# Reshaping an antibody Fv against a mycobacterial transpeptidase

Our starting design was an antibody Fv that sat across a patch of strands and loops on the catalytic domain of L,D-transpeptidase 1 from Mycobacterium tuberculosis. Every structure and binding outcome we will discuss was computed rather than measured.

The target: LIGVASISAHTFTVSRNGEVLRTMPASLGKPSRPTPIGSFHAMSKERTVVMDSRTIGIPLNSSDGYLLTAHYAVRVTWSGVYVHSAPWSVNSQGYANVSHGCINLSPDNAAWYFDAVTVGDPIEVV

The starting design: VH: QVQLVQSGAEVKKPGASVKVSCKASGYTFTKHWMHWVRQAPGQGLEWMGYIFPKNGVTKYNEKFKGKATMTSDTSASTAYMELSSLRSDDTAVYYCARLGDSHRSGFAYWGQGTTVTVSS VL: DIVMTQSPSTLSASVGDRVTITCKASQSIYRDLAWYQQKPGKAPKLLISDASTLQSGVPSRFSGSGSGTEFTLTISSLQPDDFATYFCQQFYLDTATFGQGTKLEIK

Numbering runs sequentially along each chain, without an antibody scheme. Binder residues carry a VH or VL label, and unlabelled residues belong to the target.

Both chains converged on Trp78, in a target loop. VH Trp33, VH His35, VH Tyr50 and VH Leu99 lay against it, while CDR-L3 held both Trp78 and Ser79. Alongside, CDR-H2 made hydrogen bonds to His41 and to the backbones of Ser39 and Val119, and CDR-L1 reached Ile56 in a helix.

## VL F91Q

We begin with VL F91Q, in CDR-L3, and the predicted verdict was an improved binder. The phenylalanine had rested against Trp78 and Ser79. Glutamine kept the Trp78 contact, VL Tyr92 settled against Ser79, and VL Asp94 stopped packing against Trp78. A slimmer, polar side chain may have fitted this loop more easily than a rigid ring. This variant became the parent sequence, the best design so far and the basis for further mutations.

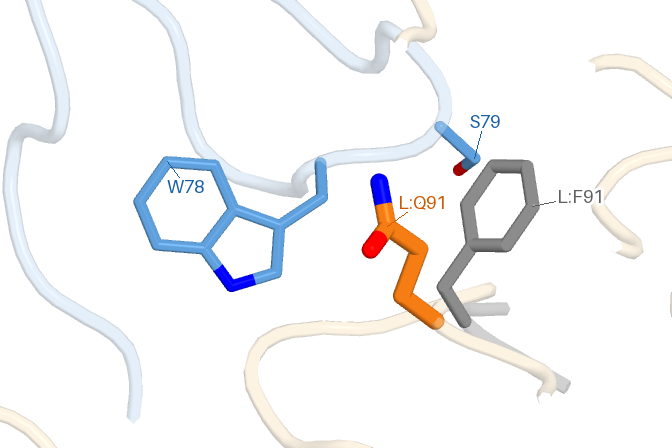
VL F91Q is seen beside Trp78 and Ser79, with the old side chain in gray, the new one in orange and target residues in blue. The close-ups each come from a single predicted structure, whose polar contacts are dashed; some don't hold up in repeat predictions, and the text doesn't count them.

## VH N55I + VH R104I + VL L93D

Introduced into the parent sequence, VH N55I + VH R104I + VL L93D produced a large loss in predicted binding. VH Asn55 and VH Arg104 had hydrogen-bonded to the backbones of Val119 and Thr55, respectively, which isoleucine side chains cannot do. VL Leu93 had covered Pro36 and Phe40, a nonpolar surface ill suited to aspartate. The variant could not be placed reliably on the target, so all three mutations remained suspects, and all were dropped.

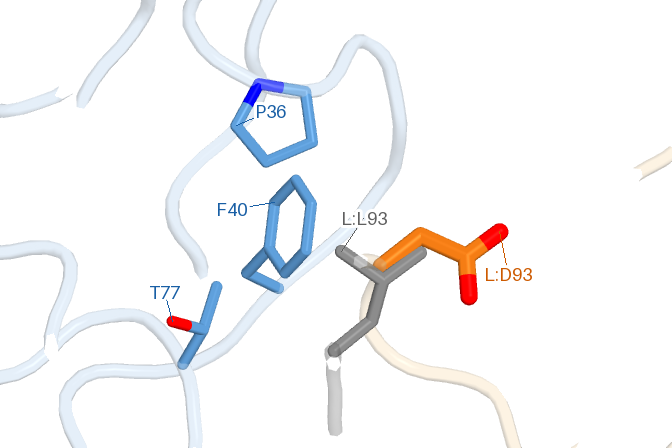
The site of VL L93D is shown with target Pro36, Phe40 and Thr77.

## VH W33F

Here the binder carried VH W33F, in CDR-H1, and was predicted to underperform the parent sequence. Tryptophan had spanned Met43, Trp78, Val119 and Gly120 while donating a hydrogen bond to the Met43 backbone. Phenylalanine, smaller and without a ring nitrogen, lost that bond and the Gly120 contact. Although VH His103 picked up a bond to Met43, the indole's combination of reach and polarity seemed hard to replace. Tryptophan stayed.

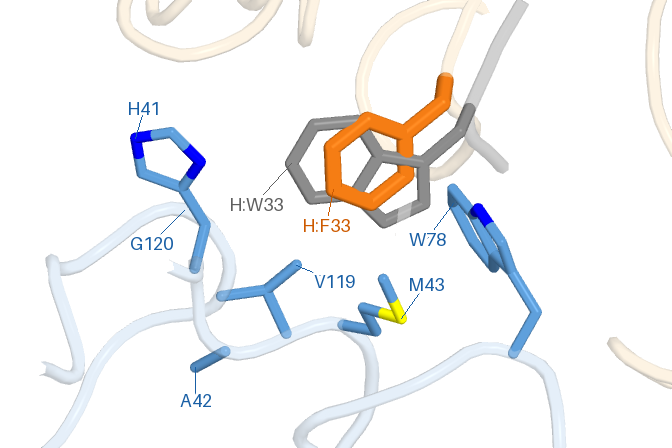
VH W33F appears among target His41, Met43, Trp78, Val119 and Gly120.

## VH H103R + VL D32S + VL Q91G

The VH H103R + VL D32S + VL Q91G variant was expected to leave the Fv better able to bind. In CDR-H3, VH His103 had hydrogen-bonded to Arg75 and Tyr82, whereas arginine only grazed Ser44, Arg75 and Trp78. The two smaller VL residues eased away from Ser79 and Trp78, and VH Tyr50 gained packing against His41.

Notice that every mutated position ended up with lighter contact. Relief of crowding around the target loop is one possible reading, but this variant alone could not assign the credit. All three mutations entered the parent sequence.

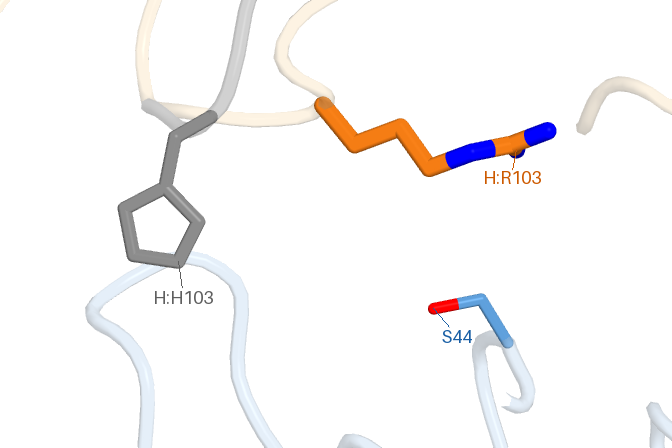
VH H103R is shown near target Ser44, with the old binder laid onto the new pose.

## VH L99M

The modelled effect of VH L99M, judged against the parent sequence, was neutral. Methionine lay against Trp78 as leucine had, suggesting that either nonpolar side chain could fill this CDR-H3 position. Hydrogen bonds appeared elsewhere, to Ser44 and Trp78, without a net benefit, and leucine was retained.

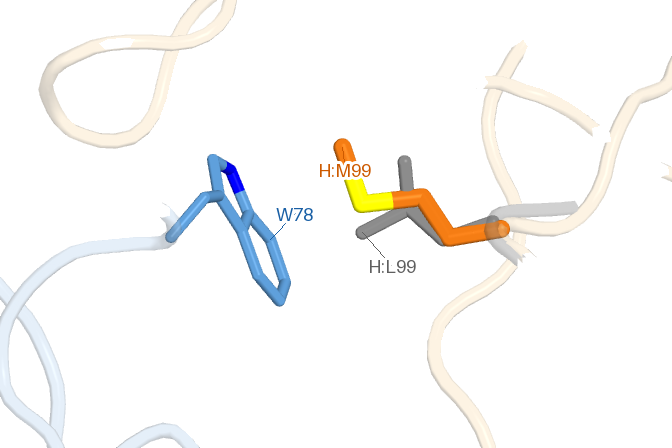
VH L99M is drawn next to target Trp78.

## VL D94W

For VL D94W, in CDR-L3, the computed verdict was an impaired binder. Tryptophan kept the aspartate's contact with Phe40 and added a hydrogen bond from its backbone to Trp78. Meanwhile, VH Lys59 replaced VH Tyr50 in packing against His41. The bulky ring may have been awkward to accommodate, but the contacts did not clearly explain the loss. Aspartate stayed.

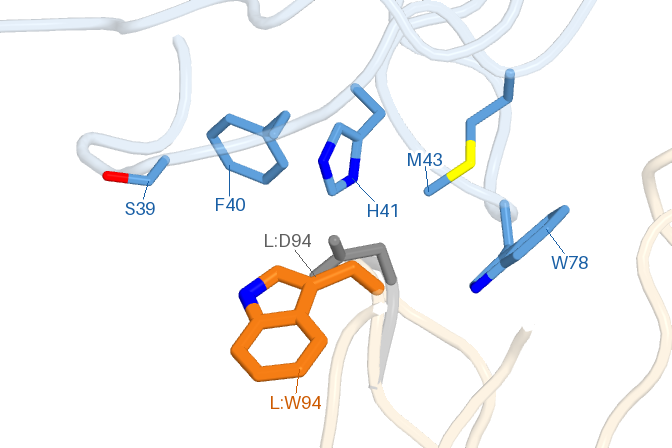
VL D94W is shown with target Ser39, Phe40, His41, Met43 and Trp78.

## VH R104F

Placed in the parent sequence, VH R104F produced no net change in predicted binding. The arginine had only brushed Thr55, Trp78 and Ser79. Phenylalanine pressed against Trp78 and formed a main-chain hydrogen bond with it, while VH Arg103 reached Thr55 and Ser79 and VL Tyr92 lost its Ser79 packing. CDR-H3 apparently had more than one comparable way to sit, and the mutation was set aside.

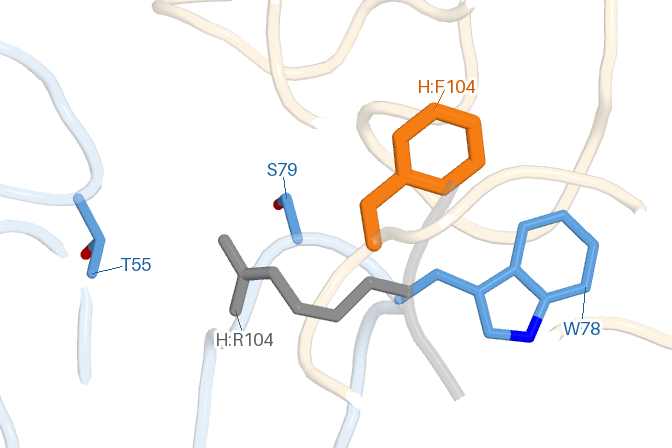
VH R104F appears alongside target Thr55, Trp78 and Ser79.

## VH Y50L + VH K59T + VL A96M

Next came the binder carrying VH Y50L + VH K59T + VL A96M, which fell far short of the parent sequence in predicted binding. In CDR-H2, VH Tyr50 had hydrogen-bonded to His41, and VH Lys59 to the Ser39 backbone. Both bonds vanished: leucine lay against Trp78 instead, and the short threonine scarcely reached His41. VL Met96 touched Trp78, as alanine had.

Losing the polar anchors on the target's strands was a plausible cause, although the methionine's added bulk could also have contributed. None of these mutations was kept.

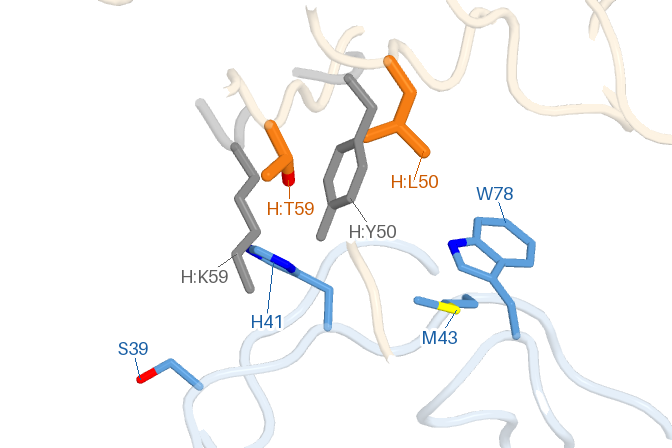
VH Y50L + VH K59T is shown with target Ser39, His41, Met43 and Trp78.

## VL Y92L

The VL Y92L variant was predicted to leave the Fv just as able to bind. Leucine lost the tyrosine's packing against Ser79 but preserved both hydrogen bonds to it. Those came from the CDR-L3 backbone, which probably explains why the ring was dispensable. The parent sequence kept tyrosine.

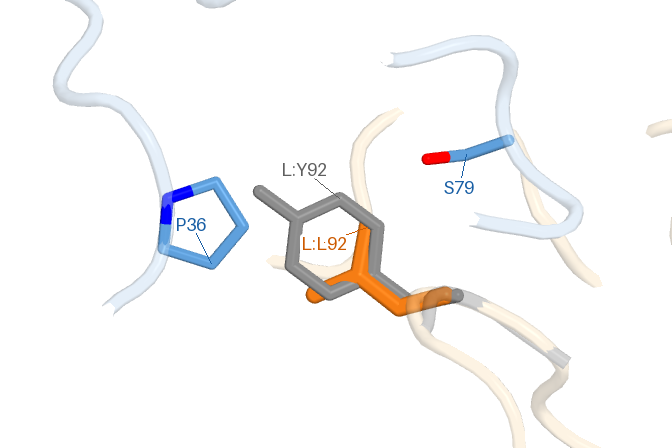
VL Y92L is drawn with target Pro36 and Ser79.

## VH S105P

The effect of VH S105P on computed binding was a slight improvement. Serine had hardly reached Trp78, whereas proline nestled against both Trp78 and Ser79. VH Trp33 also regained its Trp78 contact, and the VH Ser102 backbone bonded to Arg75. Proline offers a compact nonpolar surface and restricts the backbone, and either property might have helped CDR-H3. This became the parent sequence.

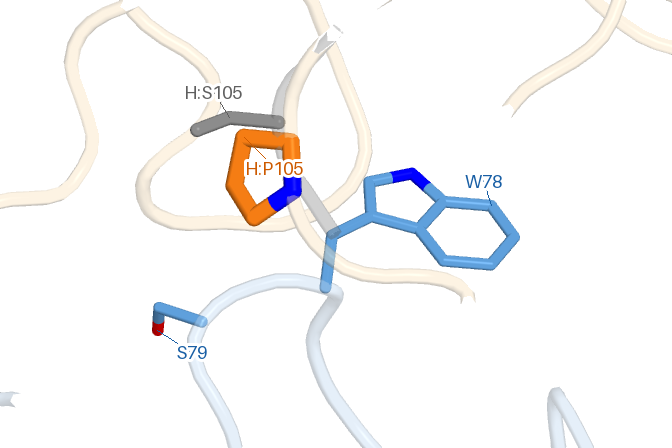
VH S105P is seen beside target Trp78 and Ser79.

## VH P105A

At the same position, VH P105A drew a predicted verdict of an equivalent binder. Alanine held on to Trp78 but let go of Ser79, where VL Tyr92 gained packing and a main-chain hydrogen bond. So the proline ring did not seem essential, and a small nonpolar group may have been enough. Proline stayed in place.

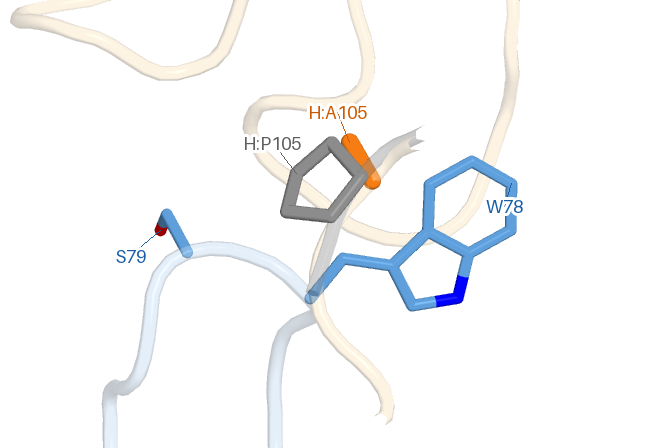
VH P105A is shown with target Trp78 and Ser79.

## VL T95I

Introduced into the parent sequence, VL T95I brought no net change in modelled binding. Threonine and isoleucine both merely skimmed Trp78, and no other contacts shifted. This CDR-L3 side chain seemed too peripheral for extra hydrophobicity to matter, and threonine was retained.

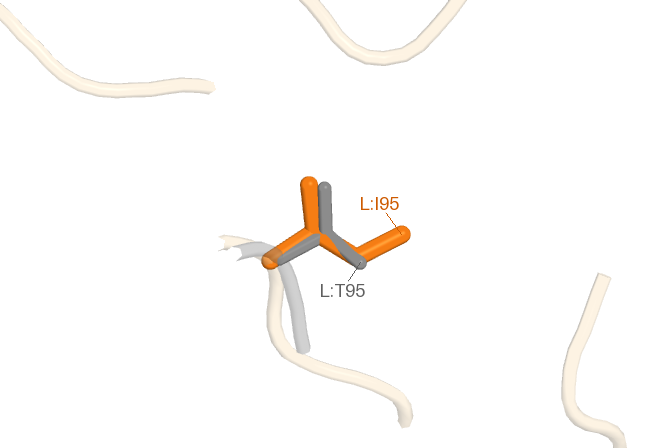
VL T95I is shown with no target residue close enough to be drawn.

## VH R103H

Here the binder carried the reversion VH R103H, and it matched the parent sequence in predicted binding. Arginine had by now settled against Ser44 and Trp78, and histidine touched both as well as Arg75. That suggests arginine was not needed to sustain the earlier gain from the triple mutation that introduced it. With nothing won by reverting, it remained.

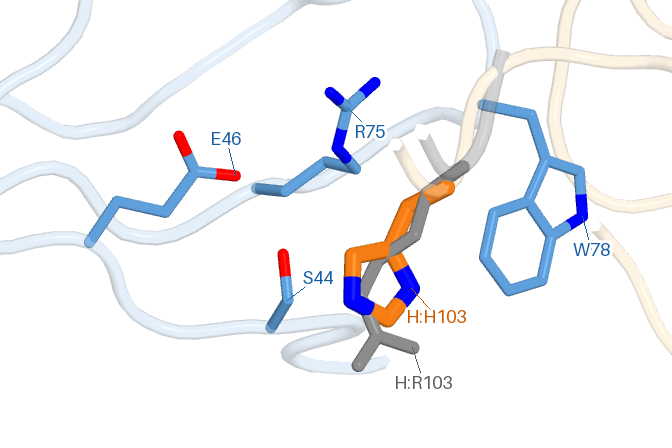
VH R103H appears with target Ser44, Glu46, Arg75 and Trp78.

## VH H32Y

The VH H32Y variant was expected to bind about as well as the parent sequence. Neither ring made a lasting contact with the target, despite being next to VH Trp33 in CDR-H1. Elsewhere, VL Arg31 gained a hydrogen bond to the Arg54 backbone and VL Asp94 lost one to Trp78. The mutation was not carried forward.

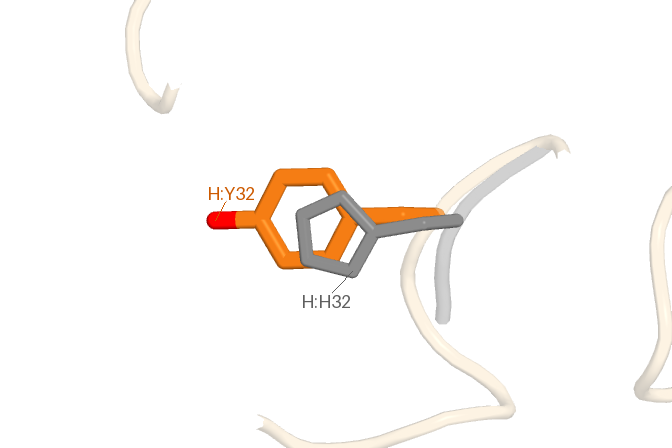
VH H32Y appears without target residues, none being near enough to draw.

## VL S32D

Judged against the parent sequence, the effect of the reversion VL S32D was a reduction in predicted binding. Serine, in CDR-L1, had only grazed Ser79. Aspartate pressed against it, and neighbouring VL Arg31 lost contact with Thr55. A carboxylate is costly to strip of water, which may have made that closer approach unfavorable. This variant isolated one part of the earlier triple mutation and supported a real contribution from serine, which stayed.

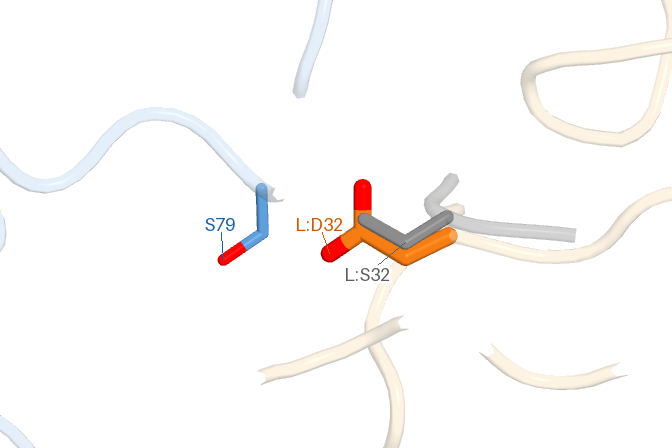
VL S32D is drawn beside target Ser79.

## VL R31K

For VL R31K, the modelled verdict was an equivalent binder. Lysine lay along Thr55, Ile56 and Gly57 just as arginine had. Either long, positively charged side chain apparently suited the end of this target helix, and the parent sequence kept arginine.

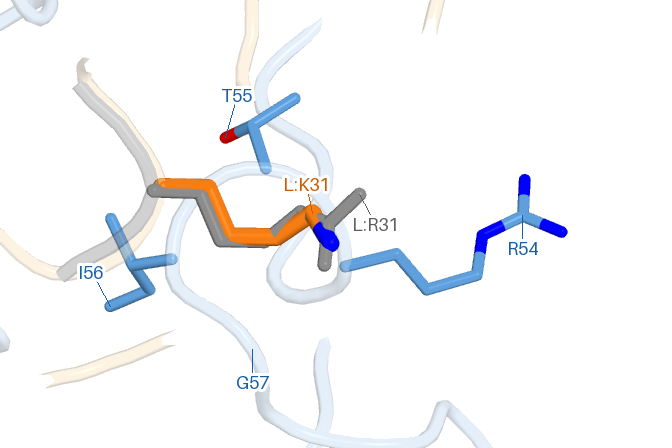
VL R31K is shown along target Arg54, Thr55, Ile56 and Gly57.

## VH H35F + VH V57N + VL D94I

Added to the parent sequence, VH H35F + VH V57N + VL D94I produced a steep loss in predicted binding. VH His35 had touched Trp78, and VH Val57 had covered His41 and Gly120. VL Asp94 had met Phe40 and Met43 while its backbone bonded to Trp78. Changing shape or polarity at all three sites left no dependable model of the complex, so we cannot describe new contacts or single out a culprit. The variant was discarded.

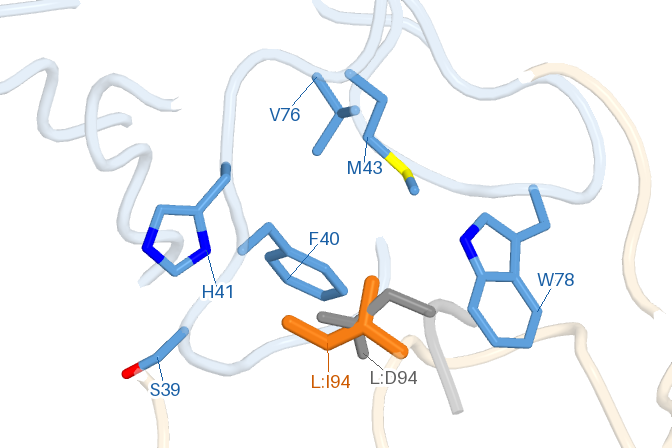
The site of VL D94I is shown with target residues including Phe40, His41, Met43 and Trp78.

## VH H35L

The binder carrying VH H35L was computed to match the parent sequence. Leucine gave up the histidine's contact with Trp78, while VH Tyr50 and VL Asp94 gained packing against that residue and may have compensated. Histidine therefore looked replaceable, at least by leucine, but the parent sequence was left unchanged.

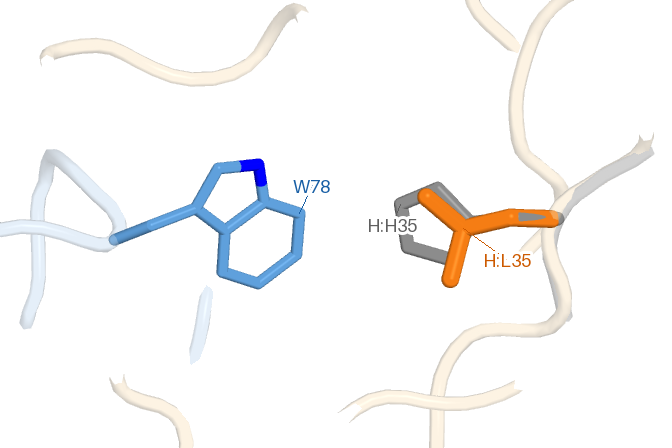
VH H35L is drawn with target Trp78.

## The resulting design

The best design overall was the one that emerged with VH S105P. Relative to the start, it carried VH H103R + VH S105P + VL D32S + VL F91G, the glycine having arrived by way of glutamine. It was predicted to bind far better than the starting design, and its interface was modelled with confidence.

Its sequence: VH: QVQLVQSGAEVKKPGASVKVSCKASGYTFTKHWMHWVRQAPGQGLEWMGYIFPKNGVTKYNEKFKGKATMTSDTSASTAYMELSSLRSDDTAVYYCARLGDSRRPGFAYWGQGTTVTVSS VL: DIVMTQSPSTLSASVGDRVTITCKASQSIYRSLAWYQQKPGKAPKLLISDASTLQSGVPSRFSGSGSGTEFTLTISSLQPDDFATYFCQQGYLDTATFGQGTKLEIK

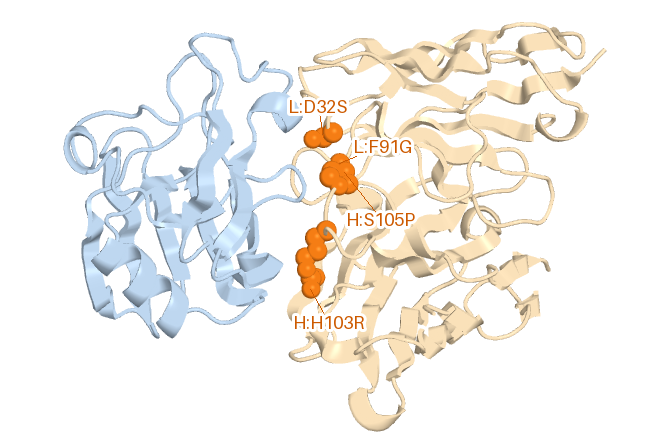
The whole final complex is shown with the target in pale blue, the binder in pale orange and the side chains that differ from the start as orange spheres.

## What this target wanted from a binder

So what should we take away? On and around the target's strands, the predictions favored side chains that combine reach with hydrogen bonding. The clearest case was VH Trp33, which bonded to the Met43 backbone while spanning Trp78, Val119 and Gly120. VH Tyr50, VH Asn55 and VH Lys59 supplied further polar anchors, with nonpolar cover from VH Val57 and VL Leu93, although those five were only ever mutated in combinations.

Around Trp78 and Ser79, the predictions favored backbone hydrogen bonds from CDR-L3, leucine or methionine at VH 99, and compact residues nearby: serine at VL 32, something less bulky than phenylalanine at VL 91 and, by a slight margin, a small nonpolar residue at VH 105. VH 103, VH 104, VL 31 and VL 92 each tolerated a single substitution.

The predictions argued against shrinking VH Trp33, placing aspartate at VL 32 or tryptophan at VL 94, and replacing several anchoring residues at once. Extra contacts alone often brought no predicted gain. The favored designs kept their hold on the strands while leaving room for the Trp78 loop.